The target is a ferrous iron transporter FeoA-like domain-containing protein from the Asgard group, or possibly one domain of it. The binder is a nanobody (VHH) of 116 residues.

Target sequence: MKQLLLLIDIDENKIVLVKEISAGYKAQRFLADLGIHEGERIRVTKNDVGPVIVEVKGTRVAIGRGLAIKVKVLLEE

Starting nanobody sequence: QVQLVESGGGLVRTGGSLRLSCAASGSIFSDYAFKWYRQAPGLQREWIATIVSADDIRYASSVEGRFTGSRENEETVYLYLNNLEPEDTAVYYCEVLDLNTDETYWGQGTQVTVSS

Residues are numbered sequentially along each chain, not by an antibody scheme. The site on the target comprises strand residues Q3, L4, L5, L6 and K72, helical residues I8, D9, R65, G66, I69 and K70, and loop residues D48, V49 and G64. All structures here are predicted, and all binding outcomes are computed from them rather than measured. Each design alters the baseline, meaning the best nanobody so far.

## Design 1: R58Y

In CDR2, R58 rests against target Q3 and L6, hydrogen-bonds to the L4 backbone and lies near the similarly charged K72. Variant R58Y is predicted to behave as a greatly improved binder and becomes the baseline. The tyrosine lies against target L5 and L6, where its ring probably suits the nonpolar surface while avoiding repulsion from K72.

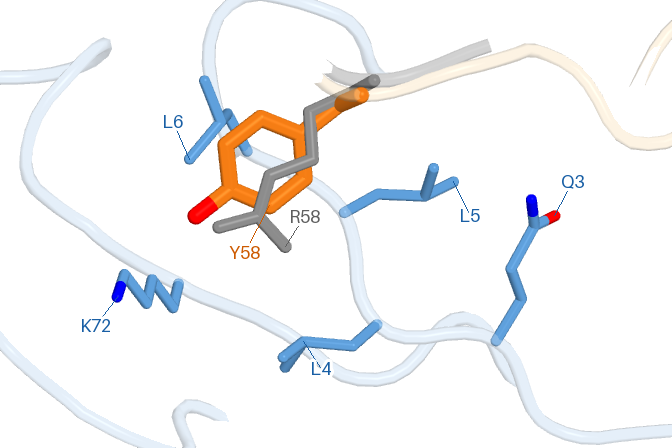
R58Y, with the old side chain gray, the new one orange, and target Q3, L4, L5, L6 and K72 blue. Here and below, any dashes link polar atoms that lie close in one sampled model; the text counts only contacts that most of the models share.

## Design 2: K35H+Y59F

K35 in CDR1 forms a salt bridge with target D9 and hydrogen-bonds to the I8 backbone, while the backbone of Y59 in CDR2 bonds to target Q3. The K35H+Y59F variant is modelled to perform far worse than the baseline and is discarded. It cannot be placed reliably on the target. Histidine, shorter and mostly neutral, may forfeit the salt bridge, although neither change is isolated.

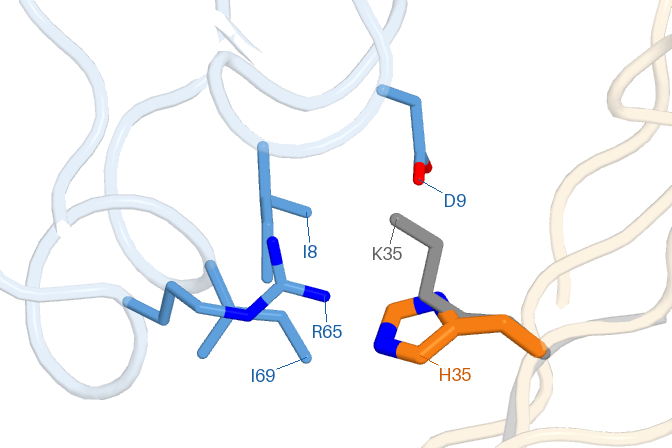
K35H overlaid on the earlier pose, with target I8, D9, R65 and I69.

## Design 3: D102S+T104S

In CDR3, D102 hydrogen-bonds to the backbone of target G66, and T104 grazes target R65. With D102S+T104S, predicted affinity rises, and both serines join the baseline. S102 keeps the backbone bond, S104 hydrogen-bonds to R65, and binder L97 reaches target I69. The smaller side chains may let the loop settle closer, but the credit belongs to the pair.

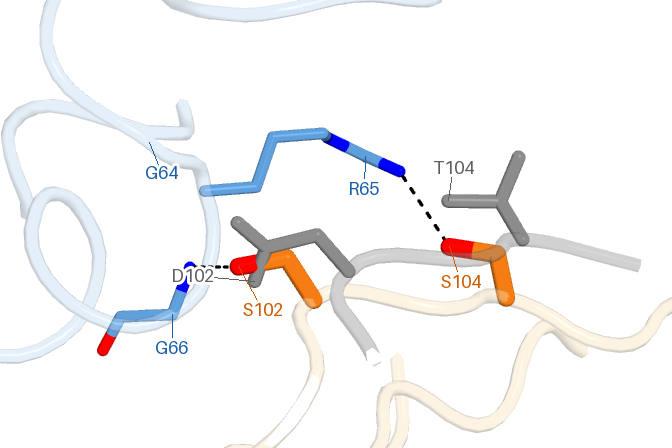
D102S+T104S beside target G64, R65 and G66.

## Design 4: S102G+S104K

This design replaces both serines, which bond to target G66 and R65. Computed binding moves sharply downward, so the serines stay. G102 makes no stable contact, K104 presses a positive charge against R65, and binder E95 loses its salt bridge to that arginine. Repulsion and a looser loop could both contribute.

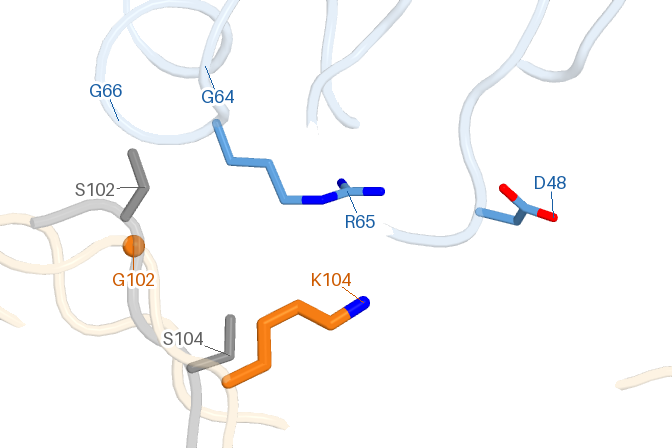
S102G+S104K with target D48, G64, R65 and G66.

## Design 5: K35H+Y58I

Binder K35 pairs with target D9, and Y58 covers target L4, L5 and L6. Were the binder to take on K35H+Y58I, the expected result would be a large loss of binding. No dependable complex emerges, perhaps because a charge pair and an aromatic contact are disturbed together.

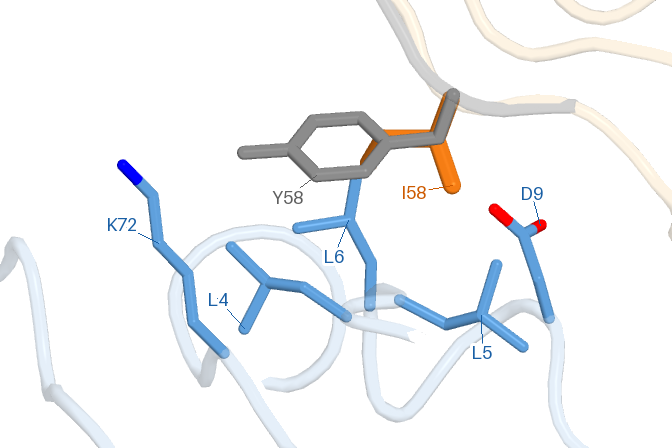
Y58I superimposed on the earlier pose, near target L4, L5, L6, D9 and K72.

## Design 6: A33Y+T50I

A33 in CDR1 lightly brushes target I69, while T50 in CDR2 contacts target L6 and hydrogen-bonds to D9. In the A33Y+T50I variant, predicted recognition of the target is far poorer than in the baseline. Its pose is uncertain. Isoleucine lacks the hydroxyl that serves D9, and tyrosine may crowd I69; either could be responsible.

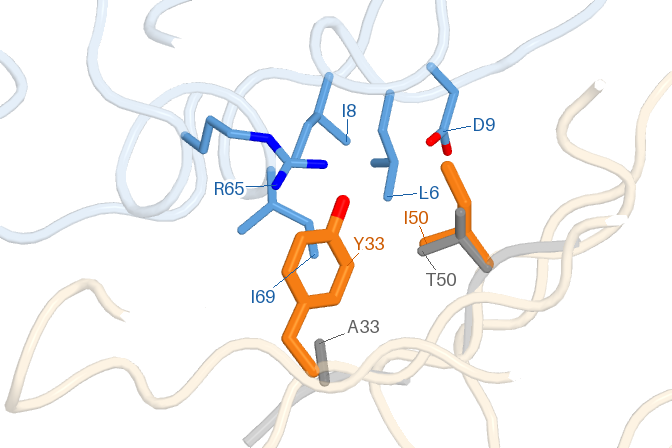
A33Y+T50I laid onto the earlier pose, with target L6, D9 and I69.

## Design 7: K35Y+S104W

Aromatic residues replace K35, the partner of target D9, and S104, the partner of target R65. Variant K35Y+S104W behaves in the prediction as a severely compromised binder. With no trustworthy geometry, lost polar bonds and excess bulk remain only plausible causes.

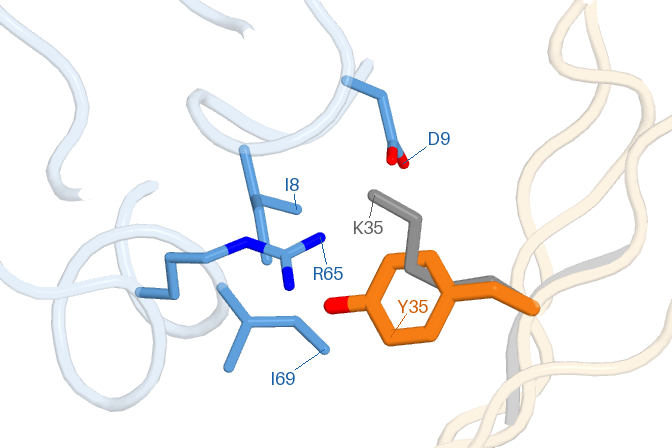
K35Y overlaid on the earlier pose, beside target I8, D9, R65 and I69.

## Design 8: S102M

Here the only change is at S102, which hydrogen-bonds to the backbone of target G66. The S102M variant is predicted to perform far worse than the baseline. Methionine touches G66 without bonding to it, binder L97 leaves target R65 and I69, and Y58 leaves target L4. A long nonpolar side chain seems poorly matched to this exposed backbone and may displace the loop.

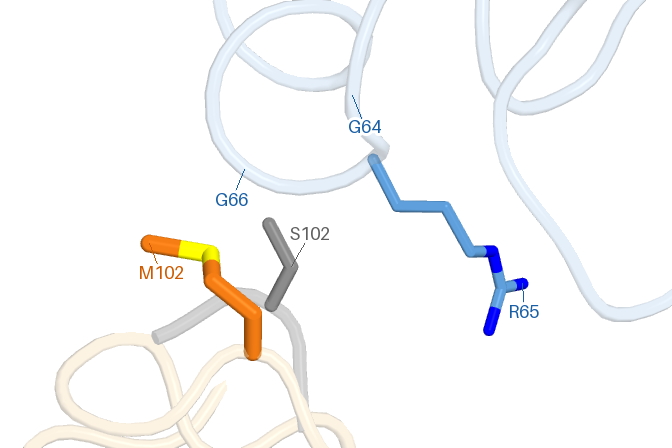
S102M next to target G64, R65 and G66.

## Design 9: T50M

Binder T50 offers a small surface to target L6 and a hydrogen bond to D9. With T50M, modelled affinity falls steeply. No reliable pose is found, but this single change shows that the position is sensitive, probably because it needs a hydroxyl, a compact shape or both.

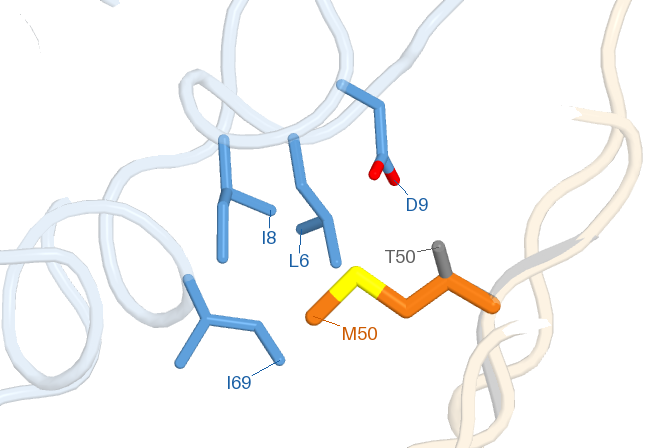
T50M placed on the earlier pose, among target L6, I8, D9 and I69.

## Design 10: Y58I

Isoleucine replaces the tyrosine that spans target L4, L5 and L6. Per the model, binding moves far downward. I58 still meets L5 and L6 but not L4, and CDR3 rearranges its contacts, losing the bond from S104 to target R65. Hydrophobicity alone appears insufficient without the broad ring. This change could also account for the loss in design 5 by itself.

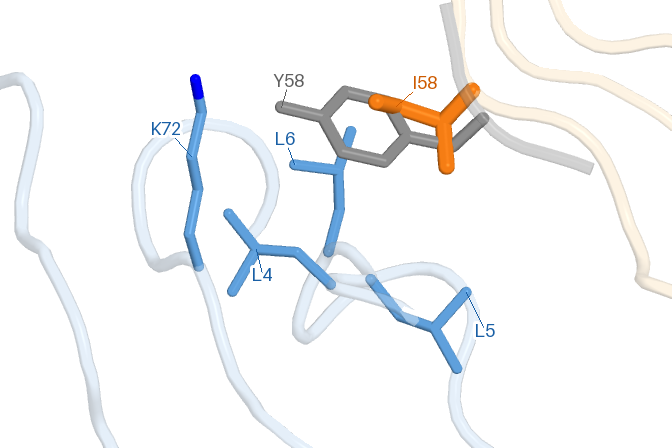
Y58I against target L4, L5, L6 and K72.

## Design 11: V52E+S104Y

V52 in CDR2 sits against target I69, and S104 bonds to target R65. Adopting V52E+S104Y would bring a heavy loss of predicted binding. The arrangement of the complex is unresolved. A carboxylate beside nonpolar I69 is likely costly, though the bulky tyrosine may share the blame.

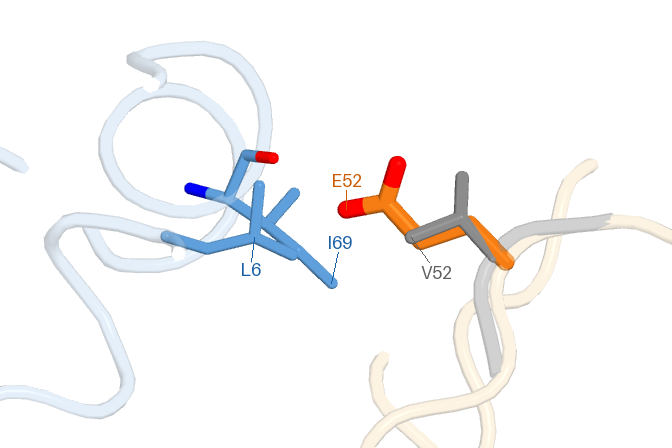
V52E superimposed on the earlier pose, with target L6 and I69.

## Design 12: Y58R+S102Y

Binder Y58 lies along target L4 to L6, while S102 holds the backbone of target G66. In the Y58R+S102Y variant, computed recognition is much poorer than in the baseline. R58 returns to the vicinity of target K72, and Y102 makes backbone hydrogen bonds with target R65 and G66. Elsewhere, binder W47 and Y59 lose their bonds to target D9 and Q3, suggesting that new contacts around CDR3 come at the expense of the other side of the interface.

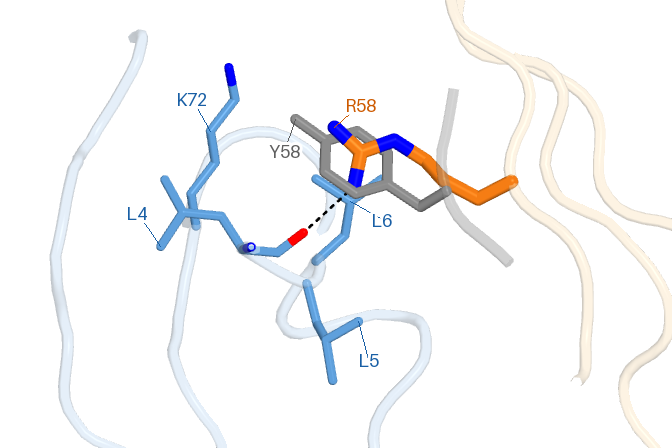
Y58R beside target L4, L5, L6 and K72.

## Design 13: T50E

Glutamate replaces the threonine that touches target L6 and bonds to D9. Variant T50E is modelled as a much weaker binder. It has no well-defined pose, but an acid would be expected to repel D9. Like isoleucine and methionine, glutamate is also larger than threonine and lacks its hydroxyl.

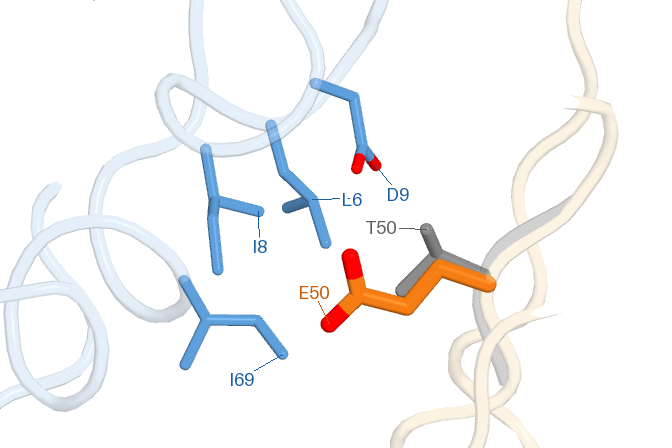
T50E laid onto the earlier pose, near target L6, I8, D9 and I69.

## Design 14: D56Y+S102N

D56 in CDR2 just reaches target K72, and S102 bonds to target G66. The D56Y+S102N variant is expected to perform far worse than the baseline. The prediction settles on no clear complex, so the contacts cannot say whether removing the acid or enlarging residue 102 matters more.

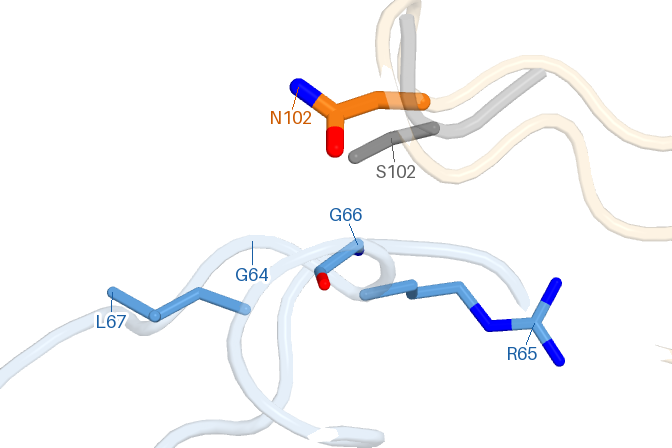
S102N overlaid on the earlier pose, with target G64, R65, G66 and L67.

## Design 15: Y58R

This design restores the original arginine alone, removing the ring from target L4, L5 and L6. With Y58R, predicted affinity drops greatly. R58 regains its bond to the L4 backbone, and framework R45 forms a salt bridge with target D48. These apparently cannot offset reduced leucine contact and the positive charge near target K72, in agreement with design 1.

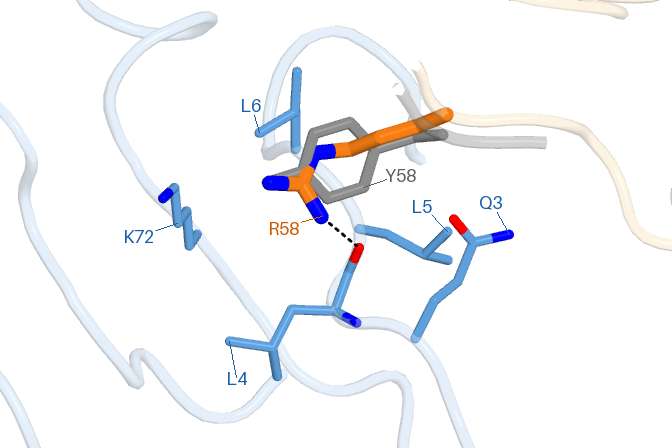
Y58R with target Q3, L4, L5, L6 and K72.

## Design 16: Y58R+S102D

Both Y58, on the target's leucine strand, and S102, on the backbone of target G66, revert to their starting identities. Modelled binding moves strongly downward. D102 bonds to the backbones of target R65 and G66, but binder L97 loses target I69, and R58 again approaches target K72. Since Y58R alone is very costly, the aspartate's contribution is unclear.

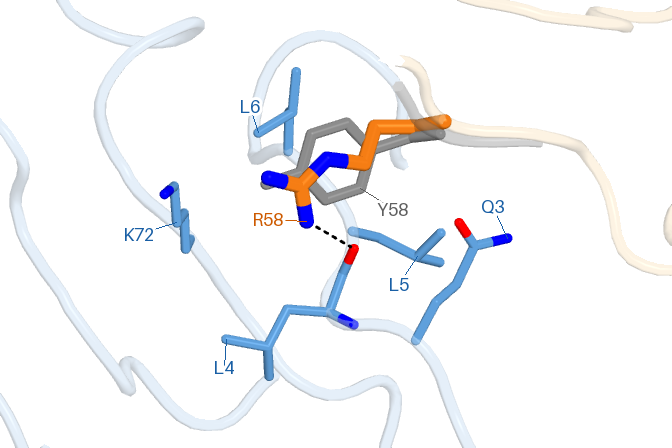
Y58R alongside target Q3, L4, L5, L6 and K72.

## Design 17: S102Y

Tyrosine again replaces the serine bonded to target G66, now with Y58 retained. The predicted result of S102Y is a large loss of binding. Y102 leans on G66 without the hydrogen bond, and binder S104 loses its bond to target R65. As with methionine, bulk here seems to unsettle neighbouring contacts.

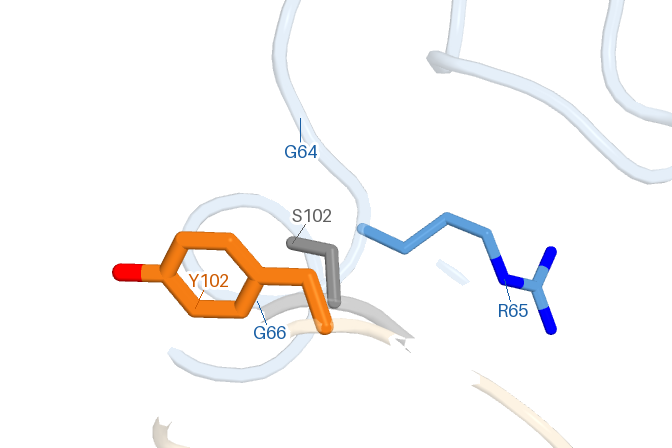
S102Y near target G64, R65 and G66.

## Design 18: L97E

L97 in CDR3 nestles against target R65 and I69. In the L97E variant, modelled recognition is far poorer than in the baseline. E97 forms a salt bridge with R65, but binder E95 loses its own, and the hydrogen bonds from W47 to target D9 and S102 to target G66 disappear. The change seems merely to exchange one charge pair for another while sacrificing nonpolar contact.

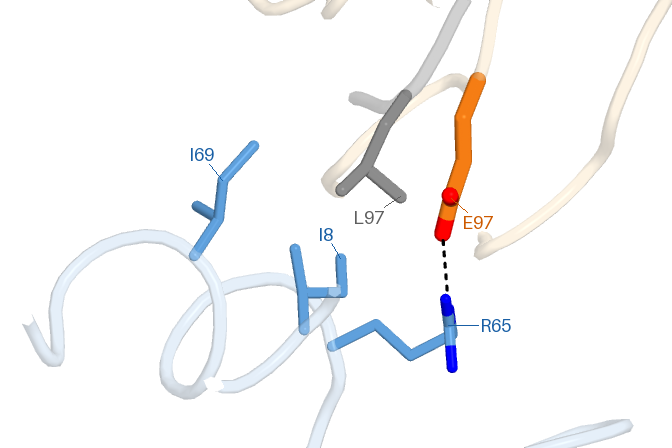
L97E among target I8, R65 and I69.

## Design 19: L99T

L99 in CDR3 contacts target I69. With L99T, computed affinity rises, and the change is kept. Threonine touches the same residue, so the contacts do not explain the gain. A smaller, more polar side chain may simply fit this spot more easily.

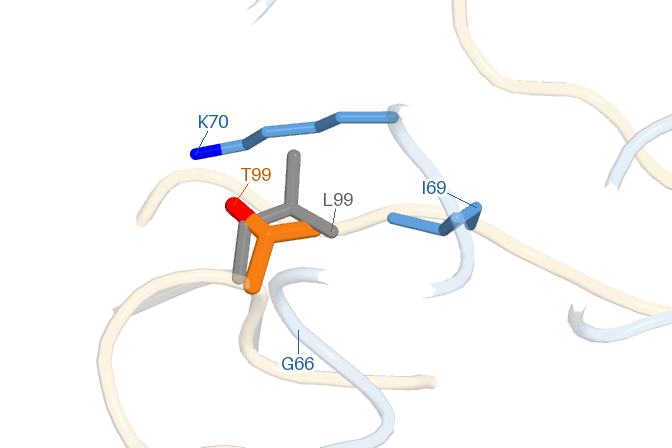
L99T beside target G66, I69 and K70.

## What the predictions favor

The best design is design 19, which carries R58Y+L99T+D102S+T104S. It has a confidently modelled interface and is predicted to bind far better than the starting nanobody.

Final sequence: QVQLVESGGGLVRTGGSLRLSCAASGSIFSDYAFKWYRQAPGLQREWIATIVSADDIYYASSVEGRFTGSRENEETVYLYLNNLEPEDTAVYYCEVLDTNTSESYWGQGTQVTVSS

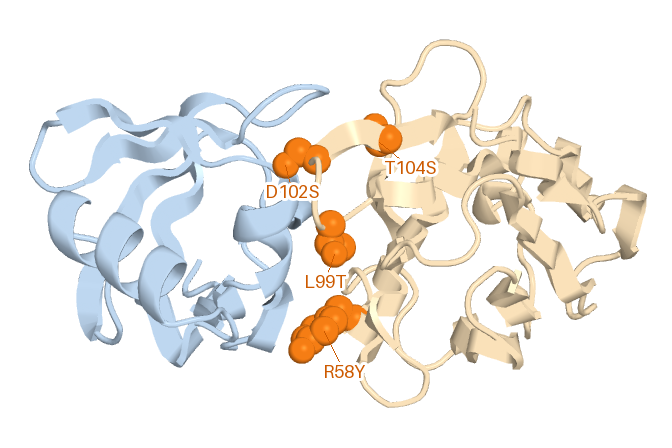
The final complex, with the target pale blue, the binder pale orange and side chains differing from the start as orange spheres.

The predictions favor tyrosine at binder position 58, over target L5 and L6, in preference to arginine or isoleucine. Around target D9, they favor retaining the positive K35, the hydrogen-bonding W47 and the small hydroxyl-bearing T50, although K35 is only changed in pairs and W47 is never changed. Target I69 is covered by uncharged residues: V52, L97 and T99. At target R65 and G66, the preferred arrangement combines the salt bridge from E95 with small hydrogen-bonding serines at 102 and 104.

The changes to avoid, on the same predictions, are larger residues at 50, bulky ones at 102 and acids at 50 or 97. Paired changes argue less firmly against an acid at 52, a ring at 35, and large or positive residues at 104. A new salt bridge or hydrogen bond is unlikely to help if it displaces the contacts already in place.